# Mutating a minibinder against a Staphylococcus eL8-family protein

The target, a Staphylococcus ribosomal protein eL8/eL30/eS12/Gadd45 domain-containing protein: MTIEKIVNFLGLAMRAGKVKTGESVILNDIKKNRLKLVIIATDASENTMTMFQNKCESYHISFRIFGTRAELGQALGKAERVNIGITDQGFAKKLVSMIDEYRKE

The starting minibinder, 80 residues long: SRAEEARLAREEAEFDRRARAVVAELQRMYAEIDRLRETSRRRARRLSREYERLFDEKMGVMMPEDNRLQARRRRIEAQQ

This is the structural model for those sequences.
């Protein structure tokens, strides 16, 4: 599994309308249980990382730390992004599998 | 060029509509799987395997096209 494959798949999820971004949007959607996965940038600030991890844990939302802010932005065709929310179960399940495989290599 | 940009924008919009339609169909199938989990785990697991195959098939068709569109977008933006 390569980082490029994961980044490209994130882009497809975006095209299909299954991606949310924006810290306040994602925090709200975590609380409302609208997200199936939250991806947090590897270079997010310590405060941001801790906040999102704690919220995901409290609301039982899966999360992964993957990709720099630049890589996440590039995946979405946008400026740097600290985090990405995935709203679709199919995309979320595949992304988790791809990220976990990438980490084992 | 302005003509190249307009053509790309139309192709991107058409792709987005198709991608959303494919994913909406898959979501309906997933909702059926959820319902089956309440009445028959065996049937739910069978339909889930079919969902996984179909999901991978549809993404395998769409991802190369999306990659080509994104590459064209980057090239055009780099020229400006």
């Amino acid at each position: 599994m390569t980082i490029e494959k994961i980044v490209n798949f994130l882009g497809l999820a975006m095209r299909a309308g299954k991606v949310k971004t924006g810290e306040s949007v994602i925090l709200n959607d975590i609380k409302k249980n609208r997200l199936k996965l939250v991806i947090i940038a590897t270079d997010a600030s310590e405060n941001t990382m801790t906040m999102f991890q704690n919220k995901c844990e409290s609301y039982h939302i899966s999360f992964r730390i993957f990709g720099t802010r630049a890589e996440l932005g590039q995946a979405l065709g946008k400026a740097e992004r600290v985090n990405i929310g995935i709203t679709d179960q199919g995309f979320a399940k595949k992304l988790v599998s791809m990220i976990d495989e990438y980490r084992k290599e | 060029s302005r003509a190249e940009e307009a053509r790309l924008a139309r192709e991107e919009a058409e792709f987005d509509r198709r991608a959303r339609a494919v994913v909406a169909e898959l979501q309906r199938m997933y909702a059926e799987i959820d319902r089956l989990r309440e009445t028959s785990r065996r049937r739910a697991r069978r339909l889930s395997r079919e969902y996984e195959r179909l999901f991978d098939e549809k993404m395998g068709v769409m991802m190369p096209e999306d990659n080509r569109l994104q590459a064209r977008r980057r090239r055009i933006e780099a020229q400006q």

Two binder helices cover a site built around the target's nonpolar F9, L12, A16 and F91, together with G90. The target's N8, D88 and Q89 and its positively charged R15, K18, K93 and K94 supply polar partners. Below, target residues are labelled as such, and all others belong to the binder.

Every structure and every mutation's effect is inferred from computer modelling rather than measured. Each mutant is compared with the parent sequence, the best design up to that point.

## A19L

What happens when a helix 1 alanine becomes leucine?

Prediction: A19L ranks far higher and becomes the parent sequence. Alanine touches only target A16, whereas leucine also reaches target L12 and R15. The larger hydrophobic side chain probably fills space against the target helix, outweighing the packing lost at R20, V23 and M62.

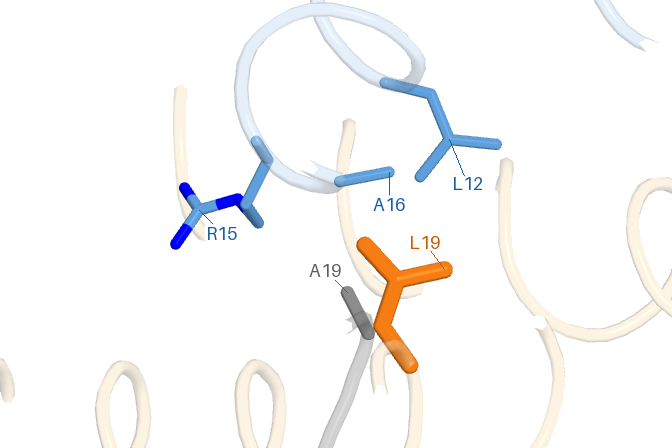
A19L beside target L12, R15 and A16, with the old side chain in gray, the new in orange and target residues in blue. Throughout, dashed lines are the polar contacts of just the one model drawn; the discussion ignores those that don't recur across predictions.

## E12N/M62F

How does asparagine at 12 fare with phenylalanine at 62?

Prediction: E12N/M62F is predicted to be beneficial, and both mutations are kept. E12 only grazes target R15, while N12 hydrogen-bonds to it, including through backbone. On helix 2, F62 rests against target L12, where M62 has no stable contact. Either mutation, or both, could account for the gain.

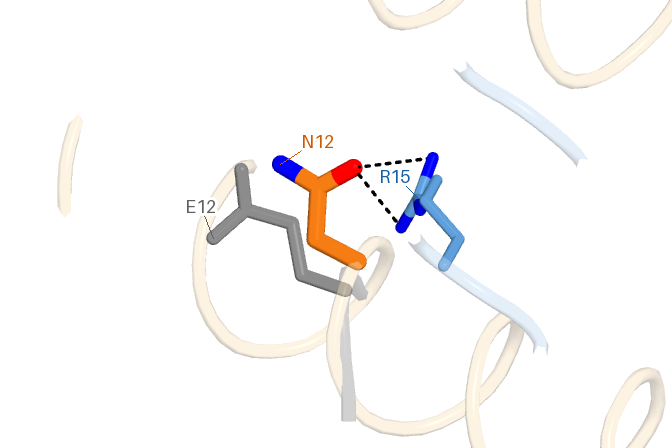
E12N next to target R15.

## Q27D/F55W/M63S

What follows from aspartate at 27, tryptophan at 55 and serine at 63?

Prediction: Predicted affinity is lower for Q27D/F55W/M63S, so the parent sequence stays. Serine gives up methionine's packing against target N8, F9 and L12, a plausible cost. W55 retains most of phenylalanine's contacts and hydrogen-bonds to target D88. D27 replaces a hydrogen bond to target K18 with a salt bridge, but sits near the negative charge of target D88.

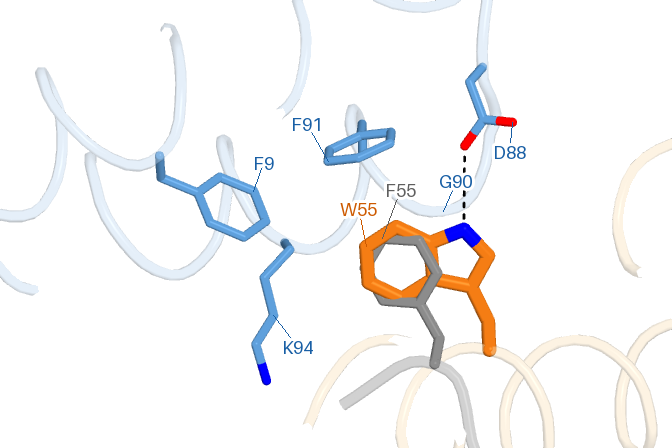
F55W among target F9, D88, G90, F91 and K94.

## Y51R/D66R/N67G

What do two arginines and a glycine do on helix 2?

Prediction: Y51R/D66R/N67G ranks far lower and is dropped. R51 loses tyrosine's packing and hydrogen bond at target G90. R66 puts a positive charge beside target R15, where aspartate makes a salt bridge. N67 has little contact to lose, but glycine tends to destabilize helices. All three may contribute.

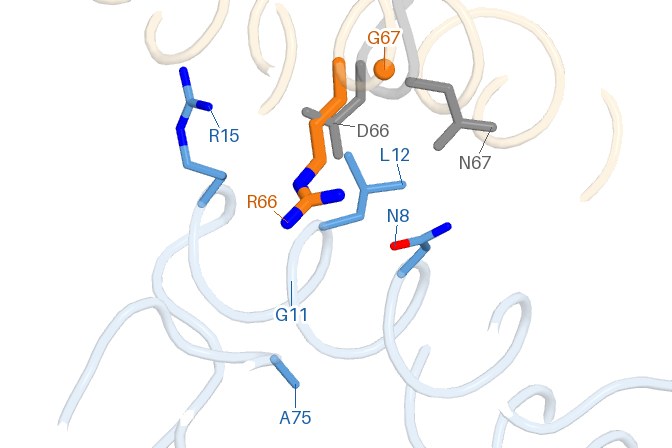
D66R and N67G near target N8, G11, L12 and R15.

## I33V/E52Y/M63Q

How do valine at 33, tyrosine at 52 and glutamine at 63 compare?

Prediction: I33V/E52Y/M63Q ranks higher and is carried forward. Y52 trades a salt bridge with target K93 for a hydrogen bond to target Q89, and lies against both. Q63 still touches target N8 and L12, though no longer target F9, while M59 gains contact with target L12. Position 33 makes no lasting contact either way. No single mutation can be credited.

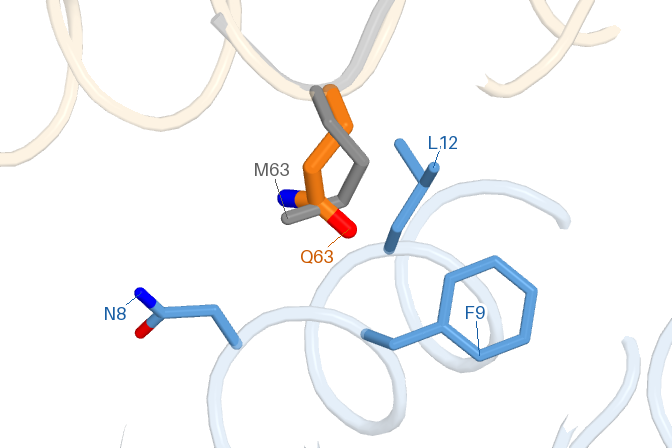
M63Q beside target N8, F9 and L12.

## D16R/Q27E

What if helix 1 reverses one charge and adds another?

Prediction: D16R/Q27E is predicted to be neutral and is not adopted. R16 lies against target R15 without aspartate's salt bridge, and N12 loses its hydrogen bonds there. E27 pairs with target K18 but approaches the like charge of target D88. New packing by D66 and Q70 against target R15 may offset the losses.

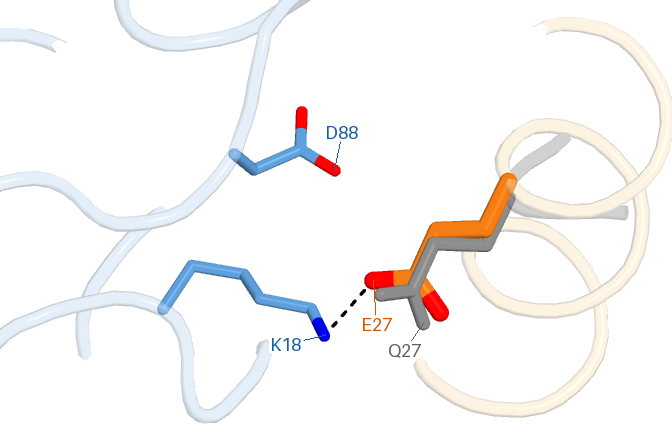
Q27E with target K18 and D88.

## D16R/Y52E/Q63M

What if arginine at 16 accompanies the starting residues at 52 and 63?

Prediction: D16R/Y52E/Q63M is predicted to be strongly deleterious and is discarded. It removes side chains that bond to target R15 and Q89, but the mutant cannot be placed reliably on the target, so its contacts offer no explanation. Each new residue appears in an earlier design with a defined interface, which suggests the combination matters.

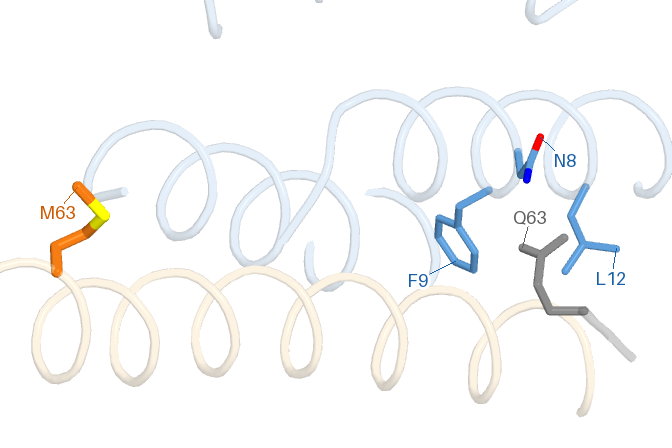
Q63M near target N8, F9 and L12, with the mutant overlaid on the parent's pose.

## V23R

What does arginine do in place of a helix 1 valine?

Prediction: V23R ranks about level with the parent sequence, which is retained. Valine touches target F91; arginine instead hydrogen-bonds to the backbone of target A16 and lies along target K18. That neighboring positive charge, with contacts lost at L19 and R20, may cancel the value of the new bond.

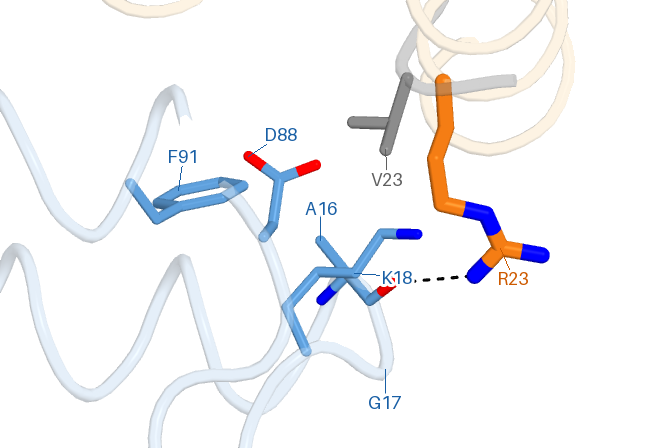
V23R among target A16, K18, D88 and F91.

## M59F

How does an aromatic ring fare at 59 on helix 2?

Prediction: M59F leaves predicted affinity essentially unchanged, and methionine stays. Both side chains touch target L12 and F91, but only methionine reaches target F9. This nonpolar patch seems to accept either hydrophobic shape without rewarding the extra bulk.

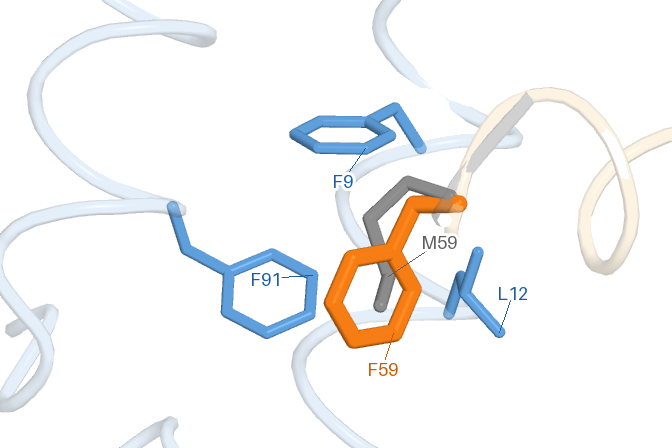
M59F against target F9, L12 and F91.

## N12Q/Y52D/Q63M

What comes of glutamine at 12, aspartate at 52 and methionine at 63?

Prediction: N12Q/Y52D/Q63M is predicted to be neutral, leaving the parent sequence in place. The longer Q12 loses the hydrogen bonds to target R15. D52 leaves target Q89 but forms a salt bridge with target K93, and M63 regains target F9. These gains and losses may balance.

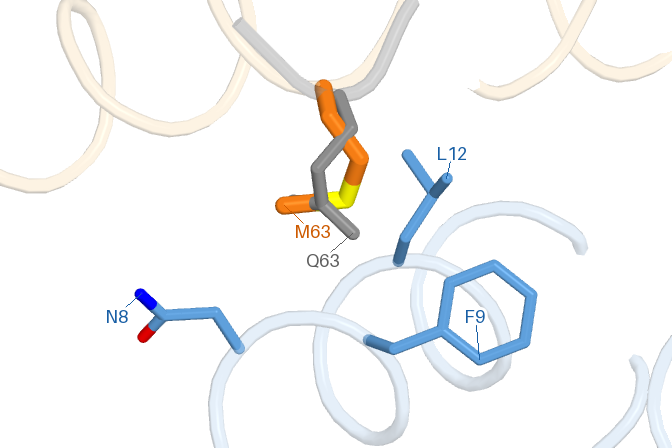
Q63M alongside target N8, F9 and L12.

## F15D/V23E/Y52Q

What happens with two more acids on helix 1 and glutamine at 52?

Prediction: Predicted affinity is much lower for F15D/V23E/Y52Q, which is set aside. In the parent sequence, F15 covers target L12 and R15, V23 meets target F91, and Y52 bonds to target Q89. The mutant yields no dependable complex to compare. One possible cause is the cost of burying charges against nonpolar surface.

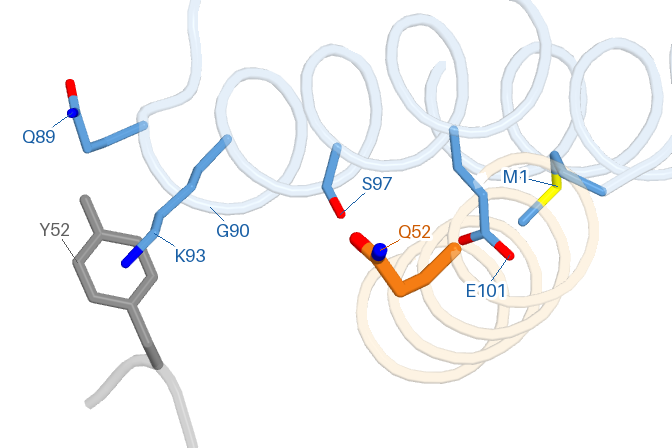
Y52Q near target Q89, G90 and K93, with the mutant overlaid on the parent's pose.

## F15W/D16Y/F55Y

How do larger aromatic side chains at 15, 16 and 55 fare?

Prediction: F15W/D16Y/F55Y ranks far lower and is not kept. W15 loses phenylalanine's hold on target L12 and R15. Y16 swaps the salt bridge with target R15 for a hydrogen bond and packing, while N12 and L19 lose their contacts with that arginine. Y55 bonds to the backbone of target F91 but leaves target F9. The new hydrogen bonds apparently cannot make up for what is lost.

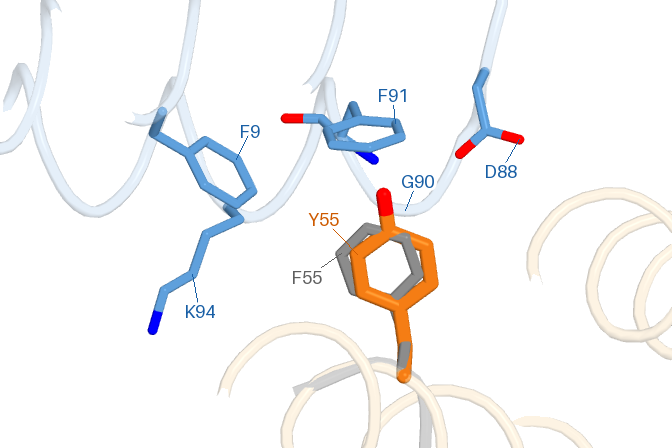
F55Y among target F9, D88, G90, F91 and K94.

## N12D/R20Y

What changes with aspartate at 12 and tyrosine at 20?

Prediction: N12D/R20Y ranks about the same, so the parent sequence stands. D12 keeps the backbone hydrogen bond with target R15 and forms a salt bridge to it. Y20 still touches target A16 but lacks arginine's bond to the backbone of target R15. Each replacement seems to preserve enough of the old role.

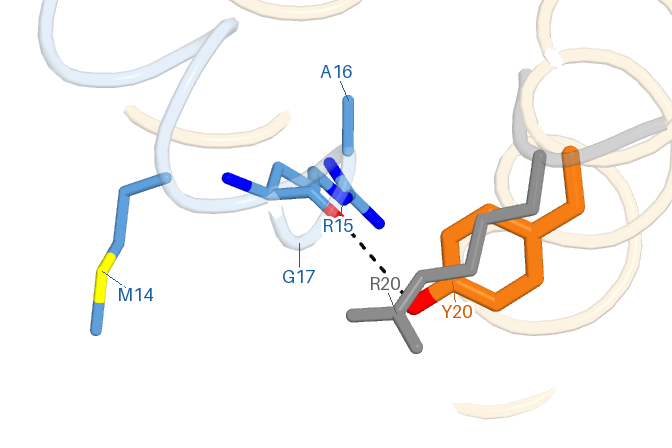
R20Y beside target M14, R15, A16 and G17.

## Q27E/Y52D

What is the effect of placing acids near two target lysines?

Prediction: Q27E/Y52D is predicted to be neutral and is not carried forward. E27 and D52 form salt bridges with target K18 and K93, respectively, at the expense of hydrogen bonds to target K18 and Q89. E27 also nears the acidic target D88. The exchange of polar contacts appears roughly even.

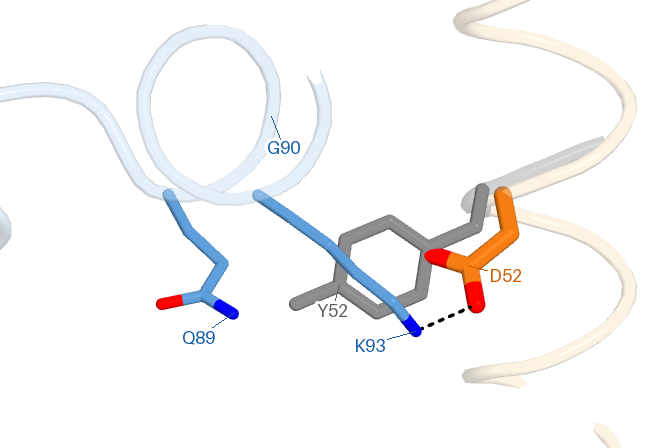
Y52D with target Q89, G90 and K93.

## R20D/Q70Y

What about aspartate at 20 with tyrosine at 70 on helix 2?

Prediction: With R20D/Q70Y, predicted affinity is about the same, and neither mutation is kept. D20 loses arginine's contacts with target R15 and A16, suggesting that these contribute little. Q70 only brushes target R15, and Y70 finds no stable partner.

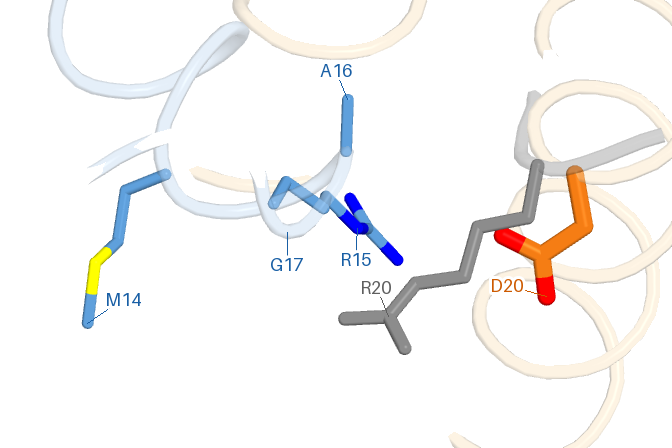
R20D near target M14, R15, A16 and G17.

## D66Q

What happens when position 66 loses its charge?

Prediction: D66Q is predicted to be neutral, and aspartate stays. Glutamine still touches target L12 and exchanges the salt bridge with target R15 for a hydrogen bond to the backbone of target N8. This single mutation suggests that the salt bridge is replaceable.

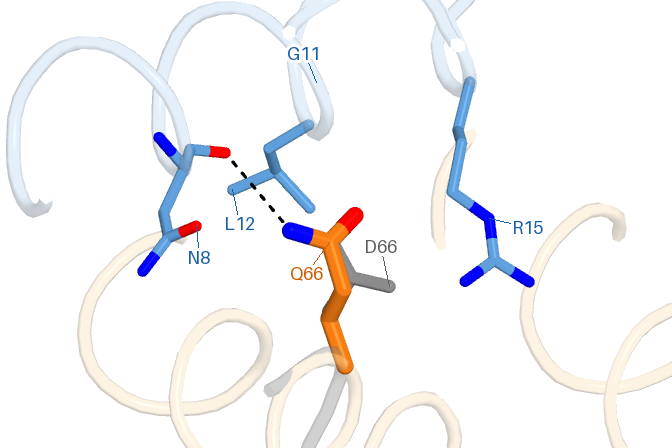
D66Q beside target N8, G11, L12 and R15.

## Q27Y/F55V/Q63L

How do tyrosine at 27, valine at 55 and leucine at 63 compare?

Prediction: Q27Y/F55V/Q63L ranks lower and is dropped. Y27 loses the hydrogen bond to target K18. The small V55 touches target G90 but no longer reaches the rings of target F9 and F91. L63 adds contact with target F9, apparently too little to compensate.

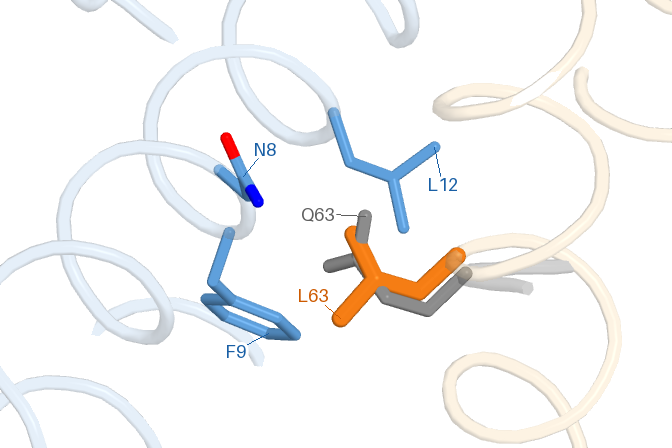
Q63L against target N8, F9 and L12.

## Which design ranks highest?

The best design carries E12N/A19L/I33V/E52Y/M62F/M63Q. It ranks far higher than the start, and its interface is predicted with confidence.

Its sequence: SRAEEARLARENAEFDRRLRAVVAELQRMYAEVDRLRETSRRRARRLSREYYRLFDEKMGVFQPEDNRLQARRRRIEAQQ

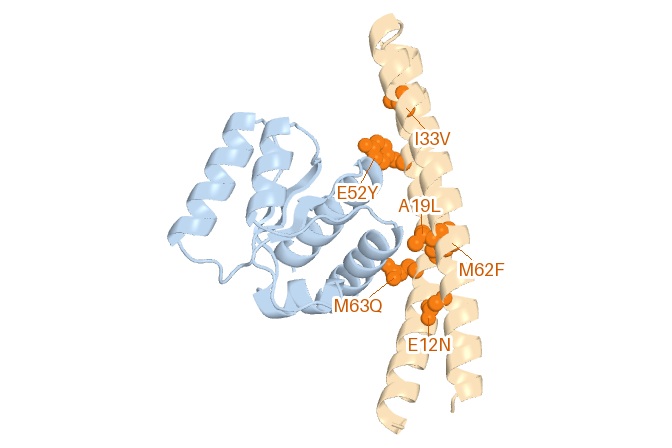
The final complex, with the target in pale blue, the binder in pale orange and side chains that differ from the start as orange spheres.

## What does this target want from a binder?

The predictions favor hydrophobic cover over target F9, L12, A16 and F91. Leucine at 19 has the clearest support, giving a large gain alone. F15, F55, F62 and either methionine or phenylalanine at 59 complete that surface, although the evidence for 15, 55 and 62 comes from combined mutations.

Around this core, the favored design meets target R15 with short polar side chains at 12 and 16, target G90 and Q89 with tyrosines at 51 and 52, and target N8 and L12 with glutamine at 63. Positions 20 and 66 tolerate some variation, and mutants with new salt bridges to target lysines bring no net gain.

The predictions disfavor combinations that put aspartate or tryptophan at 15, replace phenylalanine at 55, shrink 63 to serine, join arginines at 51 and 66 with a helix glycine, or unite R16 with E52 and M63. Overall, they favor well-fitted nonpolar packing, with polar contacts that leave it intact.